Client: What is the target, and how does the starting design sit on it?

Consultant: The target is an SMI1/KNR4 family protein from Pseudomonadota, possibly a single domain of it: MTCYLFDQKSLPEGFQFPQSFLDVVGRDVLPDLQPWRFLCQSPKDADGWMLAVQRLYPTRKLVPFALWVGSDDVACFDGGGASDDPVVHYVHAYASAGWEDRGNVPNFGEWLKAATEQSASFKAQVDDQ

The starting design is a 74-residue minibinder: GFAIIILDPNGIPIGRKDSIEDVEDLLDENDIDYAEIKEKLEAAQEADETVYVRLNINGKIHRAYTPEQYELKQ

Co-folded model of the target and the binder:
């Protein structure tokens, strides 16, 4: 396994990573989604962000999985449902509780599609600098 | 005591202000986060606590941290 996934004890009760996510992060080579970075590449970053979202938003069951590098914006699975393909929330971390939500997409597949488009746009802007 | 610590876009402290009036020109009224940032500044003042504000590349405040949040981020 090339990526660190959280212990079951750290995850919300009943939460399972969607298969679409596992298929992507289980690859030998992860997609280049700059500036998005999968947290599972660093156990320290993954554990640090899990602690942060648990402290900041304790009434939610967020499972962070990607960071927009250079920011406090994280993508999180909704860990509060019994879905095997949970909603993904865009979380503006360190905002006061109730102010952090920056939208959502229906599942990881839709997040990946959006992240790919965002990455292409980001790379085009960097090249124009 | 109440103070506003100014952080650059990378989170590095670059200044200090002692009143909300002194940072009003750094607030972006069009920012989606404006109301939340103002509330944090006001809450910090009422609690006589330091608050940390991070500037974006344009020199405007786009994030505010309580002392607990700042420590957690470190």

Structures and binding effects here are all computed estimates, not measurements.

The binder's helix 2 lies along the target's stretch from H92 to W99. Strands 3 and 4 bring arginines up to the target's acidic D72. Helix 3 rests on the target's Y94 and its helical residues L51, A52, R55 and L56. Each mutant is compared with the baseline, the best design so far, and swaps always refer to the binder.

Client: Is predicted binding lower or higher after Q69V?

Consultant: Much lower. Q69, in helix 3, lies against the target's L56 and Y94 and hydrogen-bonds to the Y94 backbone. With valine, no reliable binding pose emerges. Its short, branched side chain cannot make that bond, probably lacks the reach, and suits a helix less well.

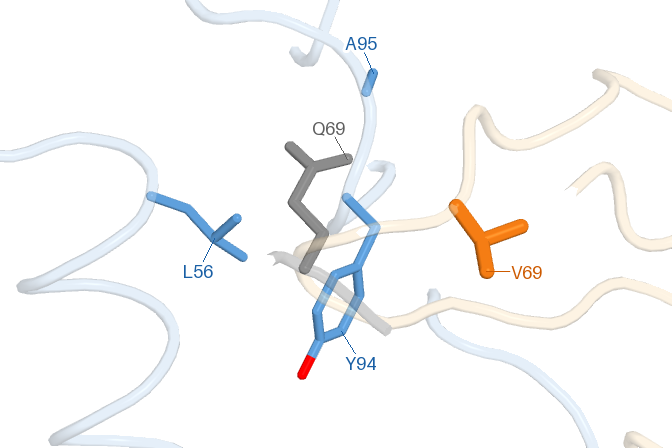
Q69V laid onto the baseline pose near L56, Y94 and A95, with the old side chain gray, the new one orange and target residues blue. Each close-up shows one of several predicted models, with close polar atoms joined by dashes; a bond that most other predictions lack is treated as absent in the text.

Client: Is the expected effect of D33L/E36V on affinity positive, negative or null?

Consultant: Strongly negative. Both are in helix 2. D33 hydrogen-bonds to the target's H92 and pairs with R102, while E36 lies across A95, S96 and W99, bonding to both the side chain and backbone of S96. The nonpolar replacements cannot make those bonds, and the mutant has no convincing placement. Neither swap can be blamed individually.

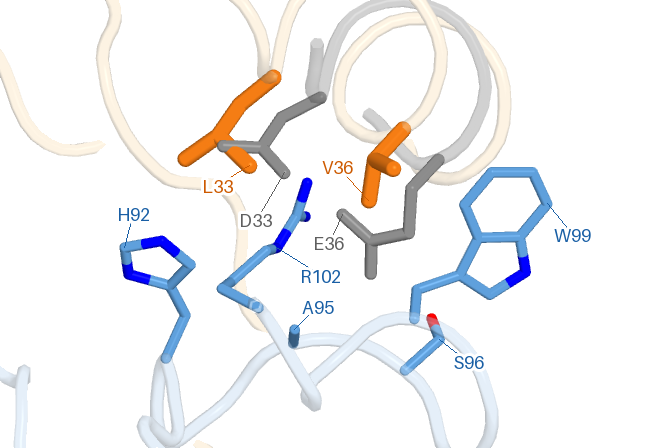
D33L/E36V beside the target's H92, S96, W99 and R102.

Client: How does D33Q/E36T fare against the baseline?

Consultant: Far worse, in the prediction. These side chains can hydrogen-bond, yet the pose is again uncertain, so polarity alone seems insufficient. One possibility is that threonine is too short to reach the target's S96 as glutamate does.

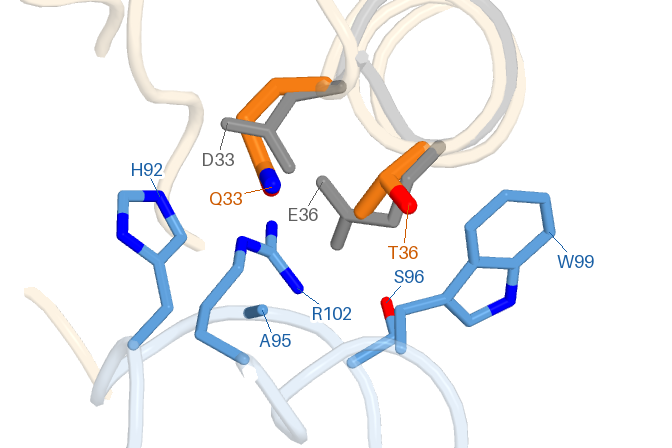
D33Q/E36T laid onto the baseline pose near the target's H92, S96, W99 and R102.

Client: Does Y65W cost us anything in binding?

Consultant: Yes, a large loss is predicted. Y65, in strand 4, hydrogen-bonds to the target's D72 and rests against Y94. Tryptophan is aromatic too, but bulkier, with its hydrogen-bond donor in a different place. That mismatch may be why the mutant finds no dependable pose.

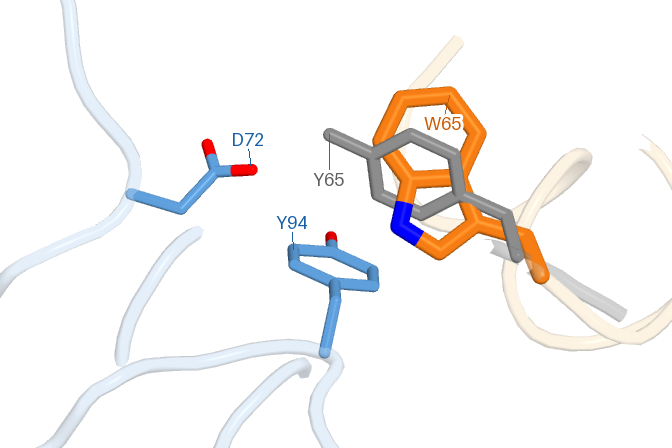
Y65W beside the target's D72 and Y94.

Client: What does L26Q do to binding?

Consultant: It enhances predicted binding. Position 26, in helix 1, has no lasting contact with the target as either residue. Elsewhere, the binder's R63 loses its salt bridge to the target's D73, so the contacts don't explain the gain. L26Q enters the baseline.

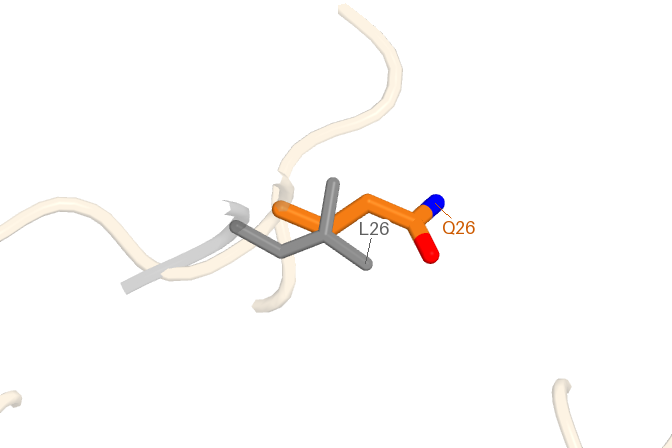
L26Q, with no target residue close enough to draw.

Client: Is binding lower or higher after K17E/I32E/E46A/H62D?

Consultant: Higher, as modelled. Positions 17 in strand 2, 46 in helix 2 and 62 in strand 4 make no persistent target contact before or after. Loop position 32 only grazes the target's R102 with either side chain. An acid near that arginine could be favorable, but no swap is isolated and the contacts show no clear cause. All four are carried forward.

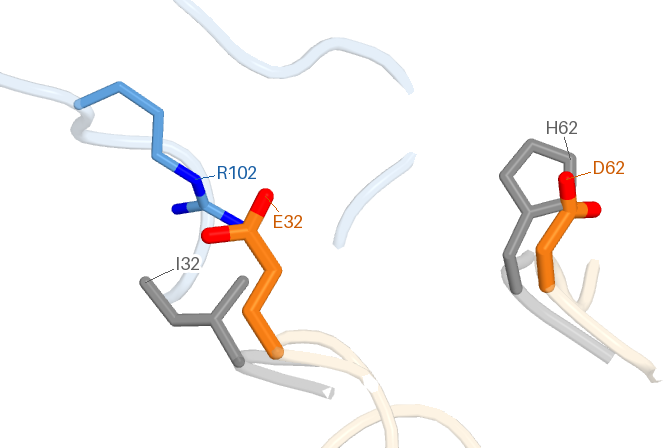
I32E and H62D, with the target's R102.

Client: Is the effect of E39K positive, negative or null?

Consultant: Negative, by the prediction. E39, in helix 2, sits against the target's W99, whereas lysine hardly reaches it. Losing that packing may account for the drop, though the reversed charge could also matter. We keep E39.

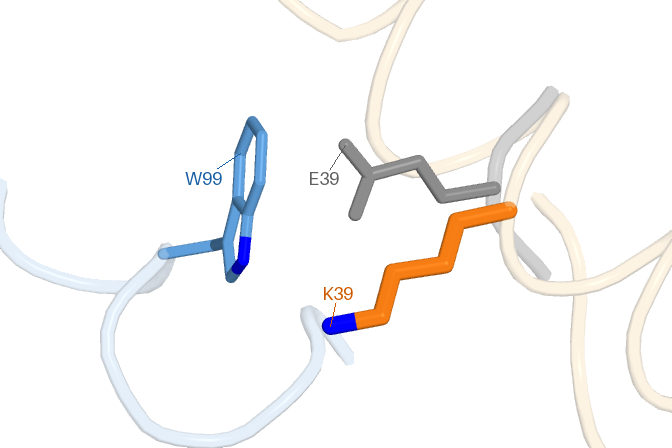
E39K beside the target's W99.

Client: How does L72G compare with the baseline?

Consultant: It is predicted to fare far worse. L72, in helix 3, nestles among the target's L51, A52, R55, L56 and Y94, a largely nonpolar patch well suited to leucine. Glycine leaves nothing to cover it and may loosen the helix too. No clear binding arrangement remains.

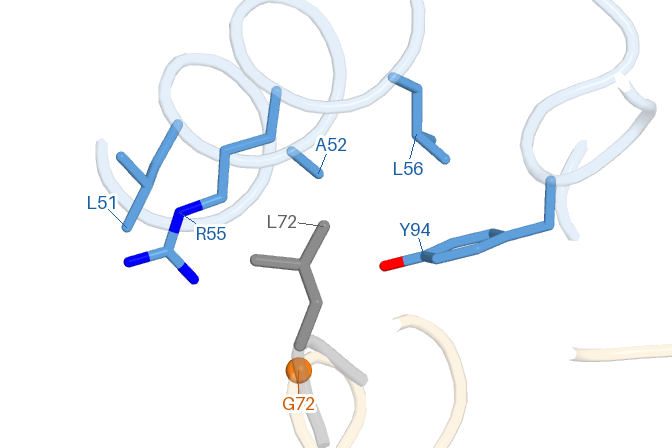
L72G among the target's L51, A52, R55, L56 and Y94.

Client: Is there any cost to E39Y/R63T/Q69M/K73F?

Consultant: Yes, modelled binding falls sharply. In this baseline, R63 in strand 4 pairs with the target's D72, lies against H92 and Y94, and hydrogen-bonds to the A93 backbone. Threonine only brushes D72 and Y94. In helix 3, F73 keeps lysine's contact with Y94 but loses its salt bridge to D72, while M69 preserves the packing on L56 and Y94. Y39 loses touch with W99.

The binder's R54 gains a salt bridge to D72, apparently too little compensation. Removing positive charges near that acid is a plausible cause, but the swaps can't be separated.

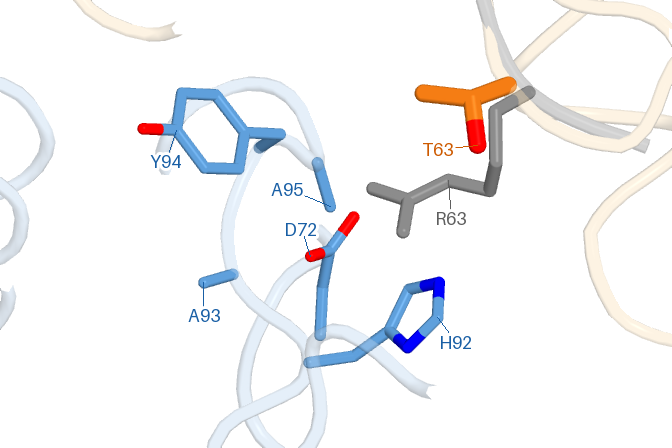
R63T near the target's D72, H92, A93 and Y94.

Client: Explain what E36K/L72M does to binding.

Consultant: It severely impairs predicted binding. The mutant has no trustworthy pose. Lysine cannot accept hydrogen bonds from the target's S96 as glutamate can, and methionine, though hydrophobic, may fit the L51 and Y94 patch less snugly than leucine. Either or both could be responsible.

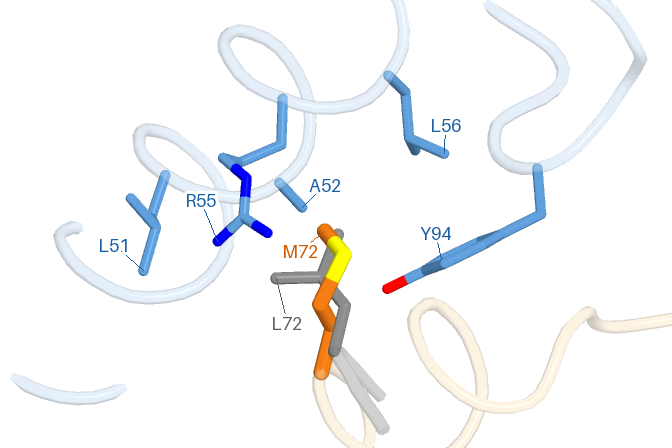
L72M among the target's L51, A52, R55, L56 and Y94.

Client: Does binding go down or up with A64F/E68Q?

Consultant: Down, as computed. Position 64, in strand 4, only skims the target's Y94 even as phenylalanine. In helix 3, E68 forms a salt bridge with the target's R55, and neutral glutamine loses that contact.

Helix 2 also changes its grip: A35 leaves the target's W99, and E36 stops packing against A95 and S96. New hydrogen bonds from the binder's K40 to S96 and R63 to H92 seem not to make up for those losses.

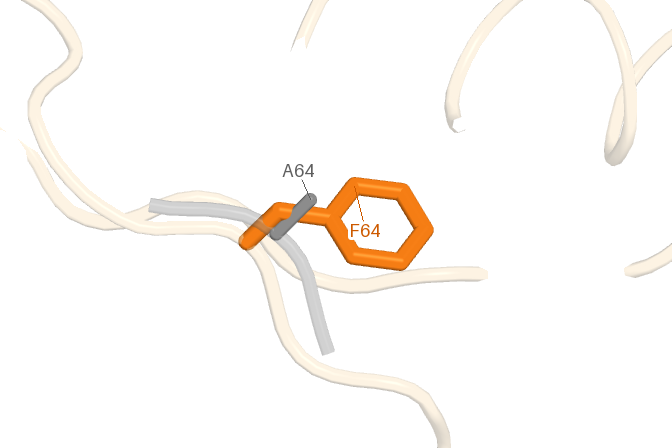
A64F, with no target residue near enough to be shown.

Client: Would you call the effect of I57E/P67A positive, negative or null?

Consultant: Positive for predicted affinity. Neither loop position 57 nor position 67 in helix 3 holds a target contact, before or after. However, the binder's Q69 regains its hydrogen bond to the target's Y94 backbone, while R63 stops leaning on Y94. Replacing proline might let helix 3 settle differently, but that is an inference from a paired change. Both swaps join the baseline.

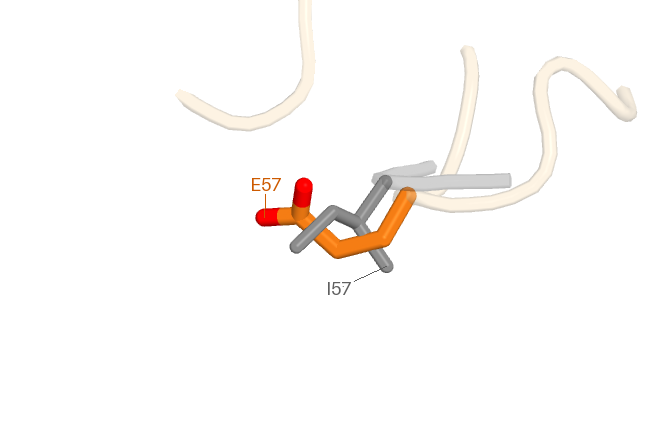
I57E, with no target residue within drawing range.

Client: How does D33I/K73R fare?

Consultant: Better, in the prediction, and both swaps are kept. I33 gives up aspartate's hydrogen bond to the target's H92 and salt bridge to R102, and lies against the rings of H92 and W99, a reasonable setting for a nonpolar side chain. R73 retains the D72 salt bridge and Y94 contact, and now packs against D72 as well.

Elsewhere, the binder's R54 engages S71 and D72, and its D62 backbone bonds to H92. R63 loses its salt bridge to D72, and L72 its contact with A52. Neither swap gets sole credit, but an acid at 33 appears dispensable here, which casts more suspicion on E36 in the earlier pairs.

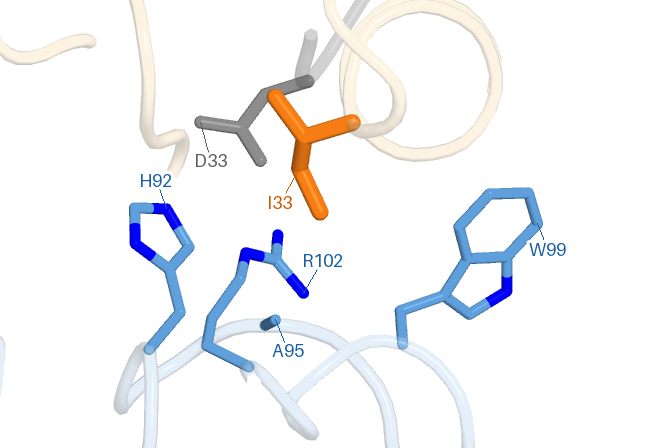
D33I beside the target's H92, A95, W99 and R102.

Client: Do we give up any binding with P9N/R63L?

Consultant: Yes, a great deal is expected to go. R63 now pairs with the target's D73 and hydrogen-bonds to H92 and the A93 backbone. Leucine touches D72, H92, Y94 and A95 but makes none of those polar links. In the loop, N9 adds a hydrogen bond to the backbone of the target's G70, which proline only brushed.

The binder's E36, Q69 and L72 also lose packing on A95, L56 and L51, respectively. Nonpolar contact at 63 looks like a poor substitute for arginine's bonds, though the swap isn't isolated.

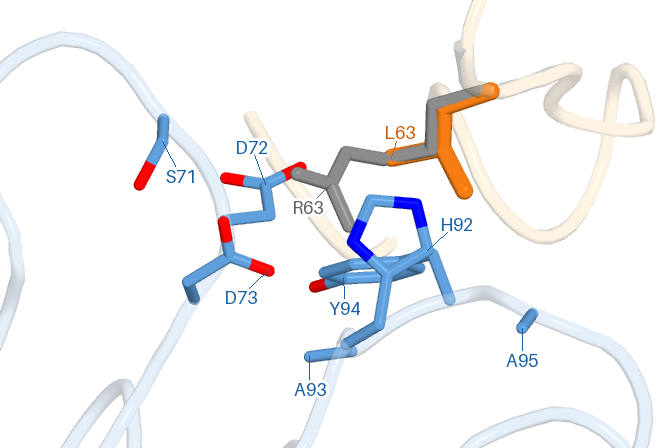
R63L near the target's D72, D73, H92, A93 and Y94.

Client: What happens to binding with E32D/E36Y?

Consultant: It is badly impaired in the model. E32 now rests against the target's R102 and forms a salt bridge with it; aspartate keeps the charge but shortens the reach. Tyrosine puts a bulky ring where E36 bonds to S96. Either could explain why the placement becomes uncertain.

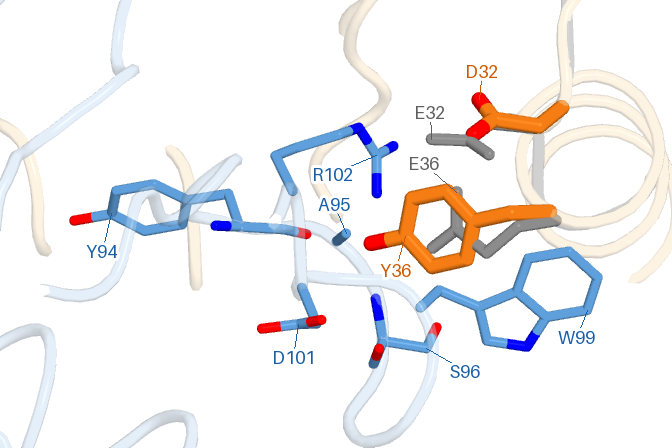
E32D/E36Y laid onto the baseline pose near the target's S96, W99 and R102.

Client: Is binding lower or higher after P9G?

Consultant: Neither; it is predicted to be essentially the same. Glycine, like proline, only skirts the target's G70 and S71. This tolerance suggests that R63L was the costlier part of P9N/R63L, although asparagine could behave differently. The baseline keeps P9.

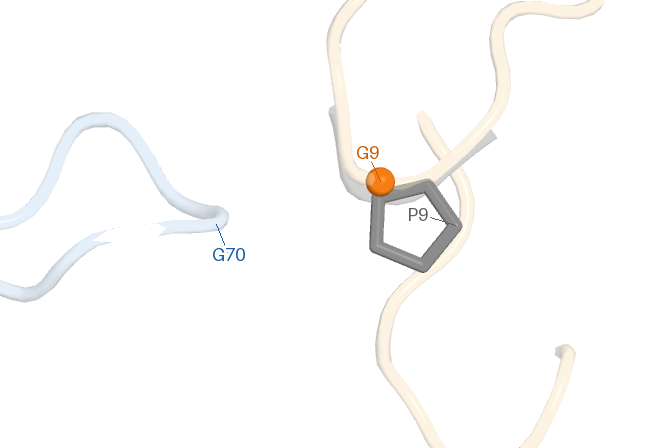
P9G near the target's G70.

Client: Is the effect of K40G/R54H positive, negative or null?

Consultant: Heavily negative, as computed. K40, in helix 2, hydrogen-bonds to the target's Y94 backbone, and R54, in strand 3, lies against S71 and pairs with D72. Glycine has no side chain to offer, and histidine is shorter than arginine and mostly uncharged. The mutant lacks a reliable pose, and either loss might be the reason.

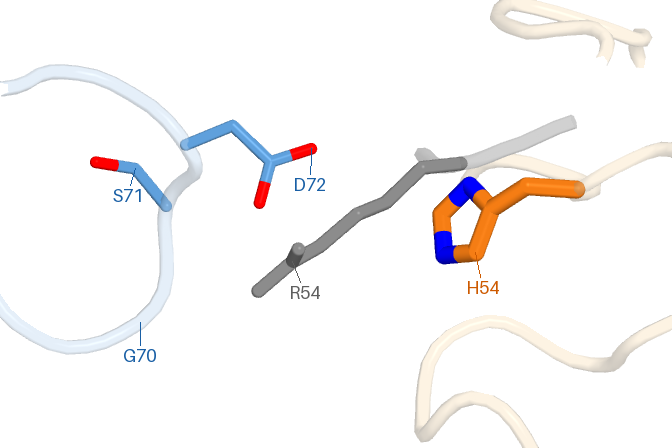
R54H beside the target's G70, S71 and D72.

Client: How does I33F/R63F measure up to the baseline?

Consultant: It fares worse in the prediction. F33 keeps contact with the target's H92 and W99 and extends to R102, while the binder's E32 stops packing there. F63 rests on H92 and Y94 but forfeits arginine's salt bridge and hydrogen bonds. The binder's E36 also loses contact with A95, and R54 with S71. As with leucine at 63, packing seems unable to replace the polar links, though F33 may contribute.

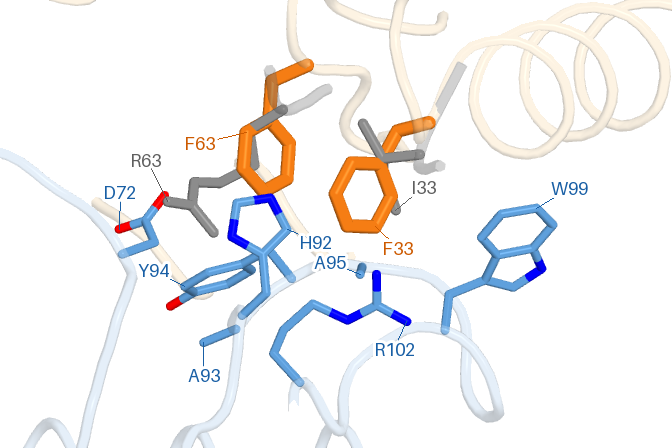
I33F/R63F near the target's D72, H92, Y94, W99 and R102.

Client: Does E32D/E36Y/L72A/R73E cost us anything?

Consultant: Yes, the predicted loss is large. No credible pose emerges, as with E32D/E36Y alone, so the added swaps can't be judged separately. Chemically, alanine would cover less of the target's L51, R55 and Y94, and E73 would face D72 with a like charge.

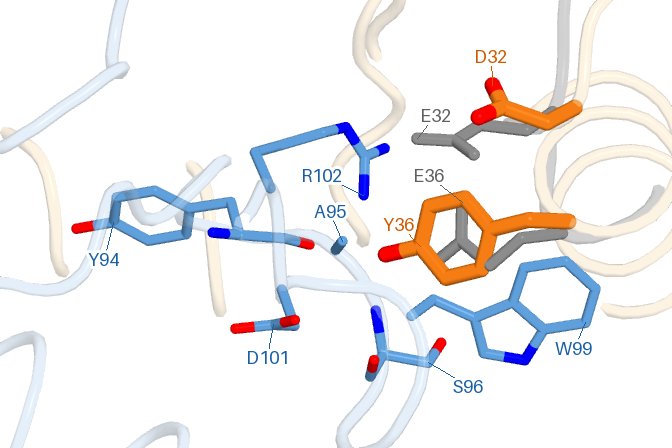
E32D/E36Y from this mutant, laid onto the baseline pose near the target's S96, W99 and R102.

Client: Which design is best overall?

Consultant: The one carrying K17E/L26Q/I32E/D33I/E46A/I57E/H62D/P67A/K73R. It is predicted to bind far better than the start, with a confidently modelled interface: GFAIIILDPNGIPIGREDSIEDVEDQLDENDEIYAEIKEKLEAAQAADETVYVRLNENGKIDRAYTAEQYELRQ

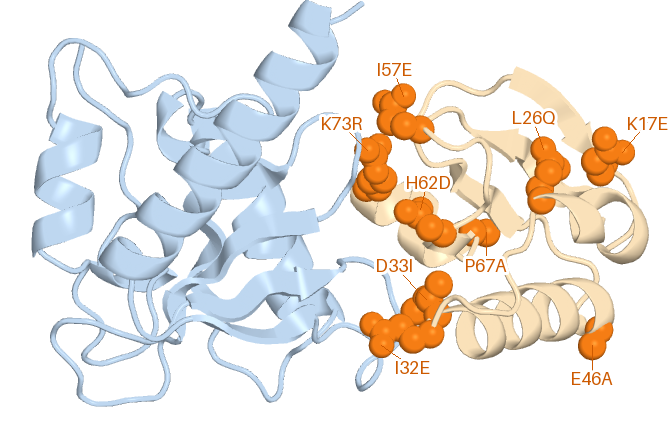
The final complex, with the target pale blue, the binder pale orange and side chains that differ from the start as orange spheres.

Client: So what does this target want from a binder?

Consultant: The predictions favor surrounding the target's Y94 with well-fitted side chains: tyrosine at binder position 65, glutamine at 69 and leucine at 72, which also covers L51 and R55. Single swaps give the clearest evidence for these positions.

They also favor long, positive side chains, with R54, R63 and R73 facing the target's D72 and D73, and K40 reaching the Y94 backbone. Along helix 2, they favor E36 bonding to S96, isoleucine at 33 against H92 and W99, and glutamate over lysine at 39, with neighboring E32 paired to R102. Most of these preferences come from combined swaps and are less certain.

Swaps away from the interface can accompany predicted gains, often without a clear explanation. What the predictions disfavor is shrinking 69 or 72, enlarging 65, replacing E36, or trading the polar bonds of R63 for nonpolar contact.